Recognition of a Dyella acyl-CoA thioesterase by a helical minibinder

An arginine on a loop of the Dyella acyl-CoA thioesterase offers its positive charge to a row of acidic side chains on a 66-residue minibinder. Structures and binding outcomes here are computed predictions, not experimental observations.

Target sequence: MSASDTICVSRIFRPKPYEVDFTGFLSNTVALRWMEDMRVDMMRDAFASFGHELRENLSVIAEAHINYLRPITYTDVIVGQLSIALLSLVKWRVDFTFRFADRDVKAITAHQVGVFIDAESHRPRKIPSPLVDAIGNVPRTPTGYALQHHATIEAI

Starting binder: MSEEQKLDLLKIYLDDLKEQFEEIDNLEDVSEEEKLKKKEEAIEFMLLQYADAVEILGAYYAQAAQ

In silico complex, binder last:
């Protein structure tokens, strides 16, 4: 497997006045919305041709981890980057970095782990075939699993 | 996770294992003994992945039920 086959989405964020709290810093919950926006960008831009088939599936988050490394202020310009990897037949992982545009320093790092369920019955589903084709191979060995996991964490 | 949900998940993994067995059977210049070893390794890894999948989906379903 190779990190070079991972989908990468990039987006520029400029904090809005109502996103900055009384401390002068971006509210911590705003990062969650930025991450959601980027996942939507990925589905719309990278997987647009698979929209019909993907409607039968709900993509749901089961785990999330966020590190707030540096405060973000109203005047900052932030570059968000997202990468995705498949950890198993049912598990996906996305990794985020949010960097200050003017100095290439990380303000926030995060990852989310999720699964797919049937949109109607909510029963477990494997990752849809169009996503497997676009993202890359699901690990079939312990070594492949470990490499995929490390590549996803390190790729951003 | 309900037993029904676990069986749905198991079917996902068993279907993939069937594909792996077909791929192993079609390998050229590989002895039957080596093919058997590859199949045993695939079974063992599938069981680990299934247990992991039960854990992550179980956590999600427990969260959604609250």
């Amino acid at each position: 497997m190779s990190a070079s086959d991972t989908i990468c989405v990039s987006r520029i964020f400029r904090p809005k006045p109502y996103e900055v709290d009384f401390t002068g810093f971006l509210s911590n919950t705003v990062a969650l919305r930025w991450m959601e926006d980027m996942r939507v960008d990925m589905m719309r831009d990278a997987f647009a041709s698979f929209g019909h088939e993907l409607r039968e599936n709900l993509s749901v988050i089961a785990e999330a981890h966020i590190n707030y490394l540096r405060p973000i202020t109203y005047t900052d310009v932030i570059v968000g980057q997202l990468s995705i990897a498949l950890l198993s037949l049912v598990k996906w992982r996305v990794d985020f970095t949010f960097r200050f545009a003017d100095r290439d320093v990380k303000a926030i790092t995060a990852h989310q782990v999720g699964v797919f369920i049937d949109a109607e019955s909510h029963r477990p589903r494997k990752i849809p075939s169009p996503l497997v084709d676009a993202i890359g191979n699901v690990p079939r060995t312990p070594t492949g699993y470990a490499l995929q996991h490390h590549a996803t964490i390190e790729a951003i | 996770m309900s037993e029904e949900q676990k069986l749905d998940l198991l079917k996902i993994y068993l279907d993939d294992l069937k594909e792996q067995f077909e791929e192993i059977d079609n390998l050229e210049d590989v002895s039957e003994e080596e093919k058997l070893k590859k199949k045993e390794e695939a079974i063992e890894f599938m069981l680990l992945q299934y247990a992991d999948a039960v854990e992550i989906l179980g956590a999600y379903y427990a969260q959604a039920a609250q």

That arginine is Arg140, and it pairs with Asp16, Glu19 and Glu23 on the binder's first helix. The same helix reaches the target's loops at Leu89, Val90, Arg123 and Pro124. The second helix runs from the target's helical Tyr145 across a largely nonpolar strand surface that includes Val60, Val115 and Ile117. Each mutant is made from, and compared with, the best design so far.

The first mutant combines E4S and Y60S, and its predicted consequence for complex formation is a loss. Binder Glu4 forms a salt bridge with target Arg123, while binder Tyr60, on the second helix, covers target Val60 and Ile117. Serine is too short to replace either interaction, and the mutant cannot be placed reliably on the target.

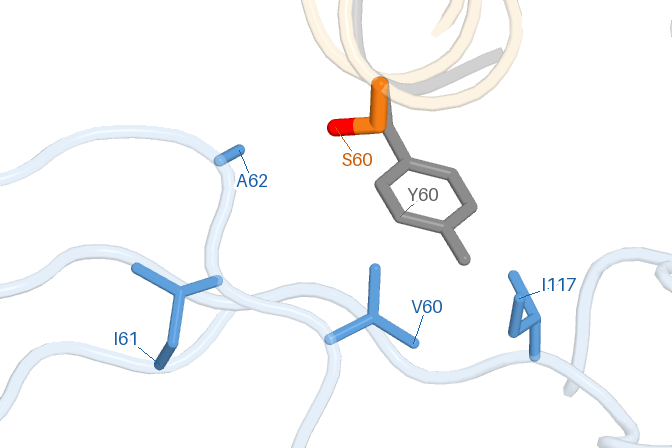
Y60S near target Val60 and Ile117, with the old side chain gray, the new one orange and target residues blue. Throughout, dashed lines are the polar contacts of just the one model drawn; the text follows the consensus of the predictions, so the two can differ.

Predicted affinity after F45D and Y60R stands far below that of the starting design. Binder Phe45, on the second helix, lies against target Arg140, Thr141, Pro142 and Tyr145. Both changes put a charge where an aromatic ring meets the target, probably at a cost in desolvation, and the binding geometry becomes uncertain.

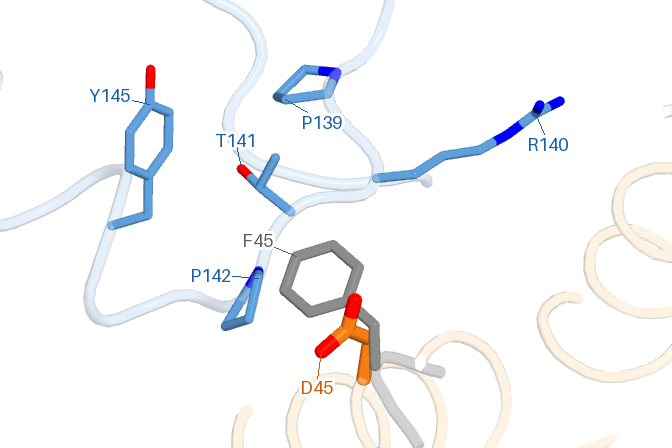
F45D beside target Arg140, Pro142 and Tyr145.

For M1Q with F45Y, the model expects binding to fall. The binder's terminal Met1 only grazes target Pro124, and glutamine makes no lasting contact. Tyr45 keeps the target stretch from Arg140 to Pro142 but trades Tyr145 for Pro139. Elsewhere, binder Leu9 gains target Pro124 and binder Ile56 loses target Glu63.

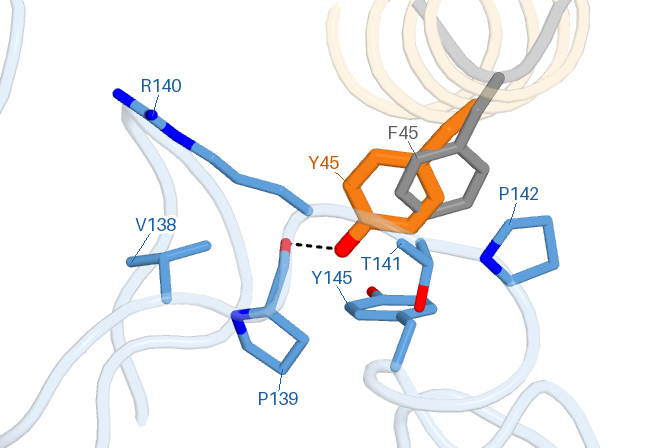
F45Y with target residues Val138 to Pro142 and Tyr145.

F45Y alone makes little difference to predicted complex formation and is not kept. The ring again shifts from target Tyr145 toward Pro139, and binder Ile56 loses target Val115. The site appears to accept either aromatic residue, so the preceding loss may reflect M1Q or the combination.

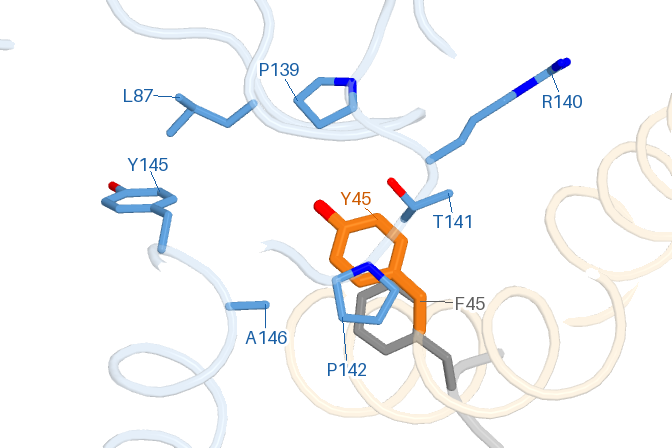
F45Y among target Pro139, Arg140, Pro142 and Tyr145.

With D16P and Y61L, modelled affinity drops below that of the starting design. Binder Asp16 touches target Leu89 and pairs with Arg140; proline removes the charge and tends to disrupt a helix. Binder Tyr61 rests on target Pro124 and hydrogen-bonds to the backbone of His122, a bond that a leucine side chain cannot make. Either change could explain why no dependable complex emerges.

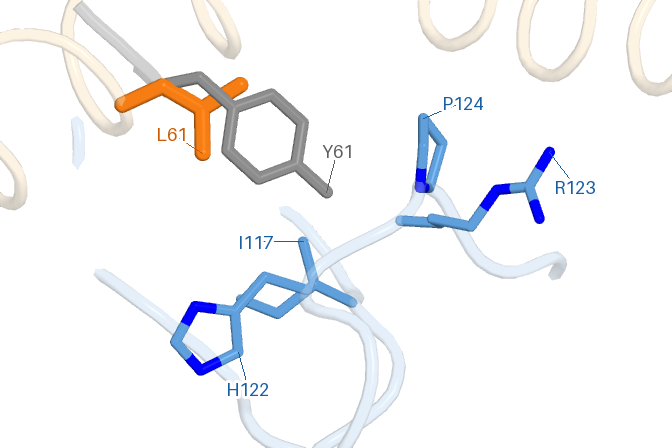
Y61L near target His122 and Pro124.

For D8Q with D52Y, the model expects binding to fall steeply. Binder Asp8 pairs with target Arg123, and binder Asp52 with target Lys91. The mutant thus gives up a salt bridge on each helix and adds a bulky ring beside the lysine. Its placement is uncertain, and the two effects cannot be separated.

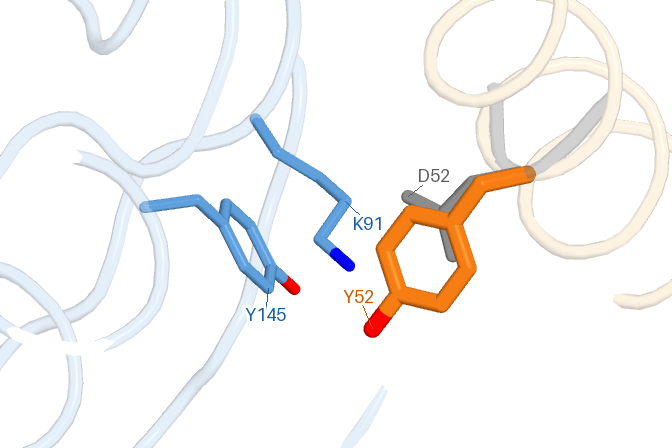
D52Y laid onto the earlier design's pose, beside target Lys91 and Tyr145.

The predicted consequence of I12E and D16W is a large loss. Binder Ile12 nestles among target Leu89, Val90, Arg125 and Lys126. Glutamate might seem suited to the basic pair, but it also brings charge against the nonpolar pair, while tryptophan removes the salt bridge from position 16 to target Arg140. The model finds no convincing arrangement.

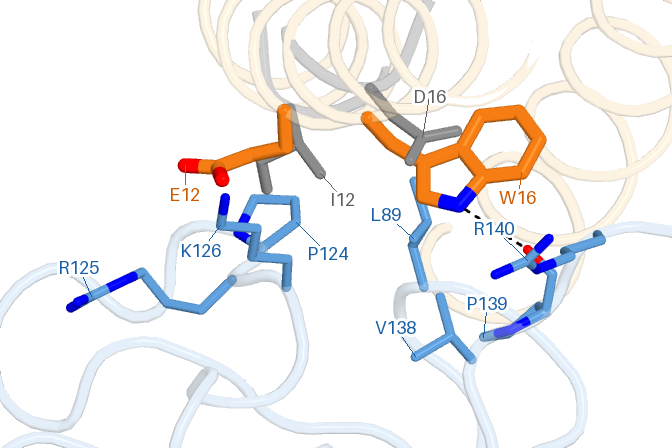
I12E and D16W near target Leu89, Arg125, Lys126 and Arg140.

Computed affinity after E23L and D52N stands below that of the starting design. Salt bridges to target Arg140 and Lys91, respectively, dwindle to glancing contacts. Binder Leu9 gains target Val90 and Pro124, while binder Tyr61 loses Pro124. Asparagine nearly matches aspartate in shape, so charge may be what counts at position 52, although it does not change alone.

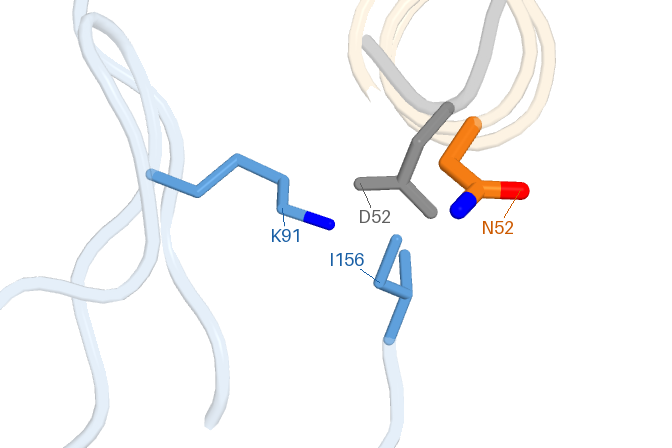
D52N beside target Lys91.

For Y60Q, the model expects binding to weaken. The binder's ring over target Val60 and Ile117 gives way to a flexible amide, and the complex is no longer well defined. This single change suggests that the patch needs a broad nonpolar face, which serine and arginine also lack.

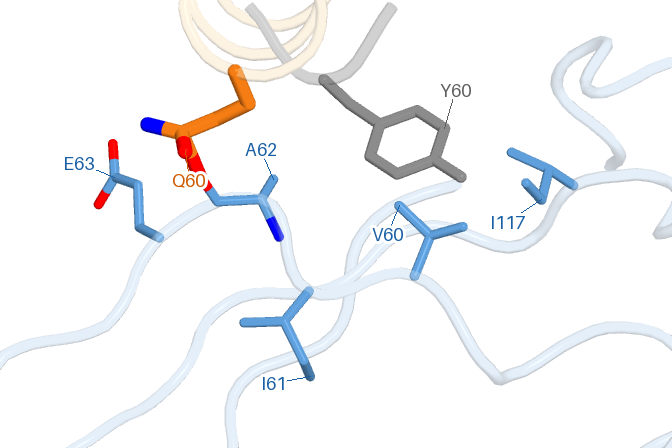
Y60Q near target Val60, Ala62 and Ile117.

Y13F brings a predicted gain in complex formation and gives a new best design so far. On the binder's first helix, both rings touch target Leu89 and Val90. Shedding a hydroxyl may suit these nonpolar neighbors, but the unchanged contacts do not explain the gain.

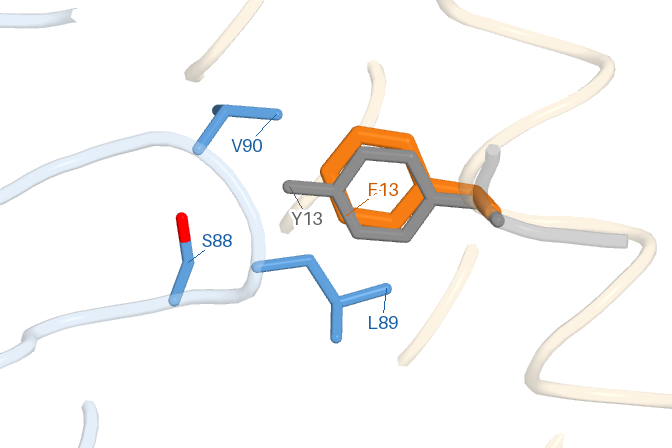
Y13F beside target Ser88, Leu89 and Val90.

Predicted affinity after Y61Q stands far below that of the best design so far. Binder Tyr61 loses both its hydrogen bond to the target's His122 backbone and its contact with Pro124, and binder Ile56 leaves target Glu63. Glutamine can donate hydrogen bonds but finds no steady partner here, which suggests that tyrosine's reach and rigid ring matter.

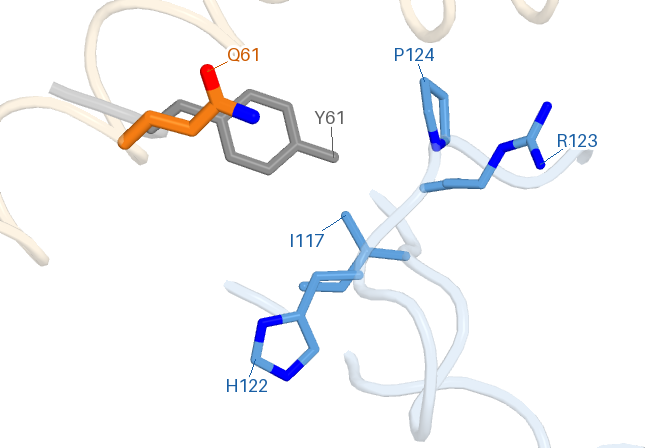
Y61Q near target His122 and Pro124.

For E28K with L57F, the model expects binding to rise, and both changes are carried forward. Binder position 28 lies in a loop and stays clear of the target with either residue. On the second helix, Leu57 touches target Val115 and Pro124, and phenylalanine adds Val90 and Ile117. Fuller occupation of this nonpolar hollow is plausible, though the charge reversal may also contribute.

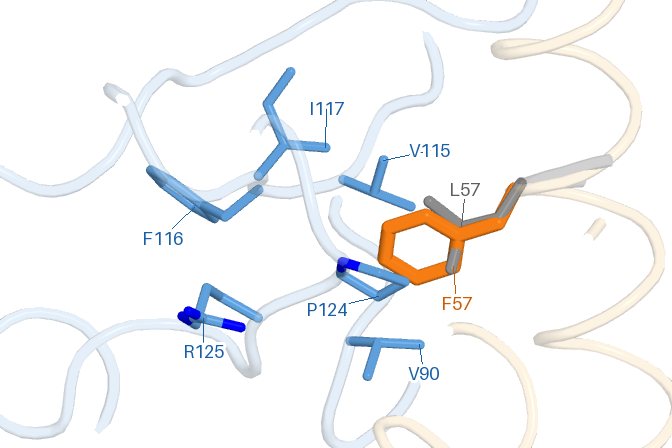
L57F among target Val90, Val115, Ile117 and Pro124.

E23S and I56V together leave predicted complex formation about the same, and neither is kept. Binder Ser23 loses the salt bridge to target Arg140. Binder Val56 retains target Lys91 and Val115 but relinquishes Ala62, Glu63 and Val113. New contacts, including a hydrogen bond from binder Gln63 to the target's Ala62 backbone, may compensate, although others are lost too.

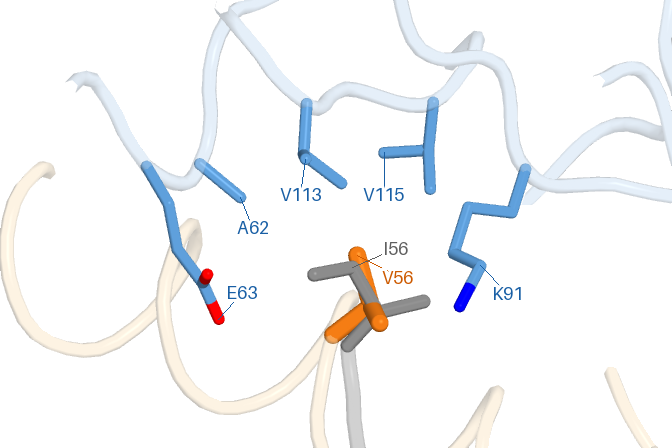
I56V near target Ala62, Lys91, Val113 and Val115.

With F13Y and F57M, computed affinity falls below that of the best design so far. Binder residue 13 still touches target Leu89 and Val90. Binder Met57 keeps target Val115 and Pro124 but misses Val90 and Ile117, as leucine does. The flexible chain seems to fill the hollow less well than the ring.

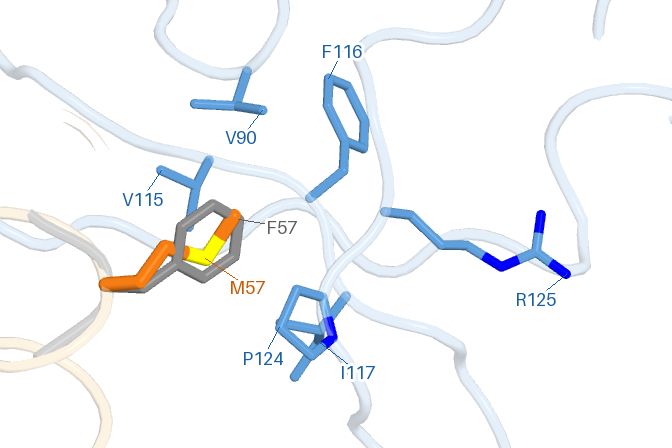
F57M among target Val90, Val115, Ile117 and Pro124.

For F13Y alone, the model expects binding to hold, and Phe13 stays. The ring keeps target Leu89 and Val90, while binder Ile12 loses Leu89 and binder Gln63 moves its hydrogen bond from the target's Ile61 backbone to that of Ala62. This result points to F57M as the likelier cause of the preceding loss, and suggests that phenylalanine's advantage at position 13 depends on context.

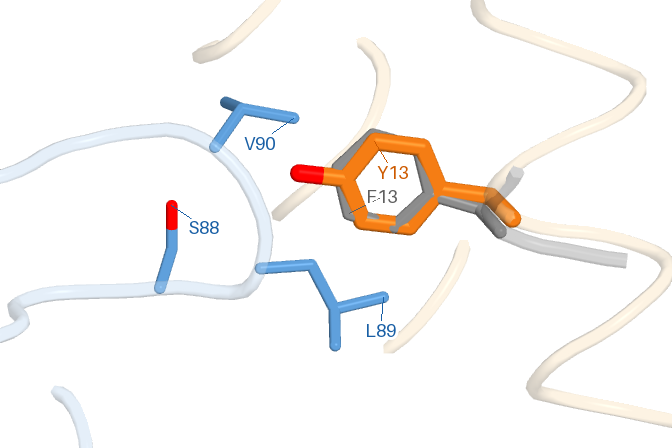
F13Y beside target Ser88, Leu89 and Val90.

The predicted consequence of L9I and A59K is a gain, and both are adopted. Binder residue 9 touches target Pro124 before and after. On the second helix, Ala59 has no lasting contact, whereas lysine reaches target Glu63 and forms a salt bridge. Binder Leu48 also gains target Tyr145, while binder Phe57 loses Ile117. The new charge pair is an attractive explanation, but neither change is tested alone.

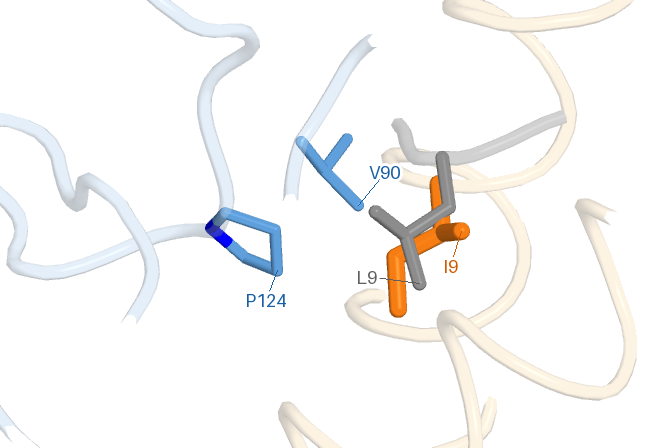
L9I beside target Val90 and Pro124.

Modelled affinity after F57K stands far below that of the best design so far. Binder Phe57 sits among target Val90, Val115 and Pro124, and with lysine the binder has no reliable position. The likely cause is the cost of burying a charge in this nonpolar hollow.

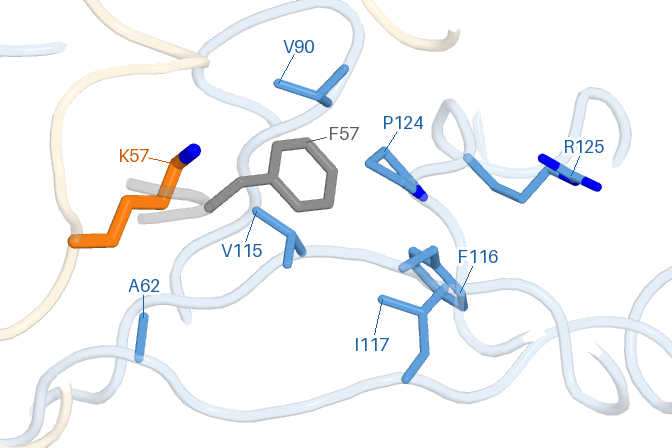
F57K laid onto the earlier design's pose, among target Val90, Val115 and Pro124.

The best design overall carries L9I, Y13F, E28K, L57F and A59K. It is predicted to bind far better than the starting design, with a confidently modelled interface.

Final binder: MSEEQKLDILKIFLDDLKEQFEEIDNLKDVSEEEKLKKKEEAIEFMLLQYADAVEIFGKYYAQAAQ

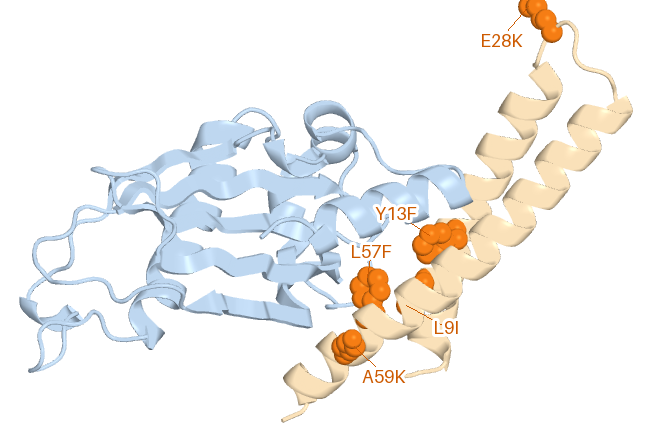
The whole final complex, with the target pale blue, the binder pale orange and side chains that differ from the start as orange spheres.

Against this target, the predictions favor a nonpolar, aromatic center bordered by complementary charges. The clearest preferences on the binder are Phe57 among target Val90, Val115 and Pro124, Tyr60 over target Val60 and Ile117, and Tyr61 reaching the target's His122 backbone. Positions 13 and 45 accept phenylalanine or tyrosine, with phenylalanine sometimes ahead at 13. Branched nonpolar residues occupy positions 9, 12 and 56.

At the border, the predictions favor keeping binder Asp8, Asp16 and Asp52 opposite target Arg123, Arg140 and Lys91, and placing Lys59 opposite target Glu63, although this evidence comes from paired changes. Binder Glu23 appears more dispensable. The changes to avoid are a charge at position 57, polar replacements for the rings at 60 and 61 and, less certainly, acids at 12 or 45 and proline within the first helix.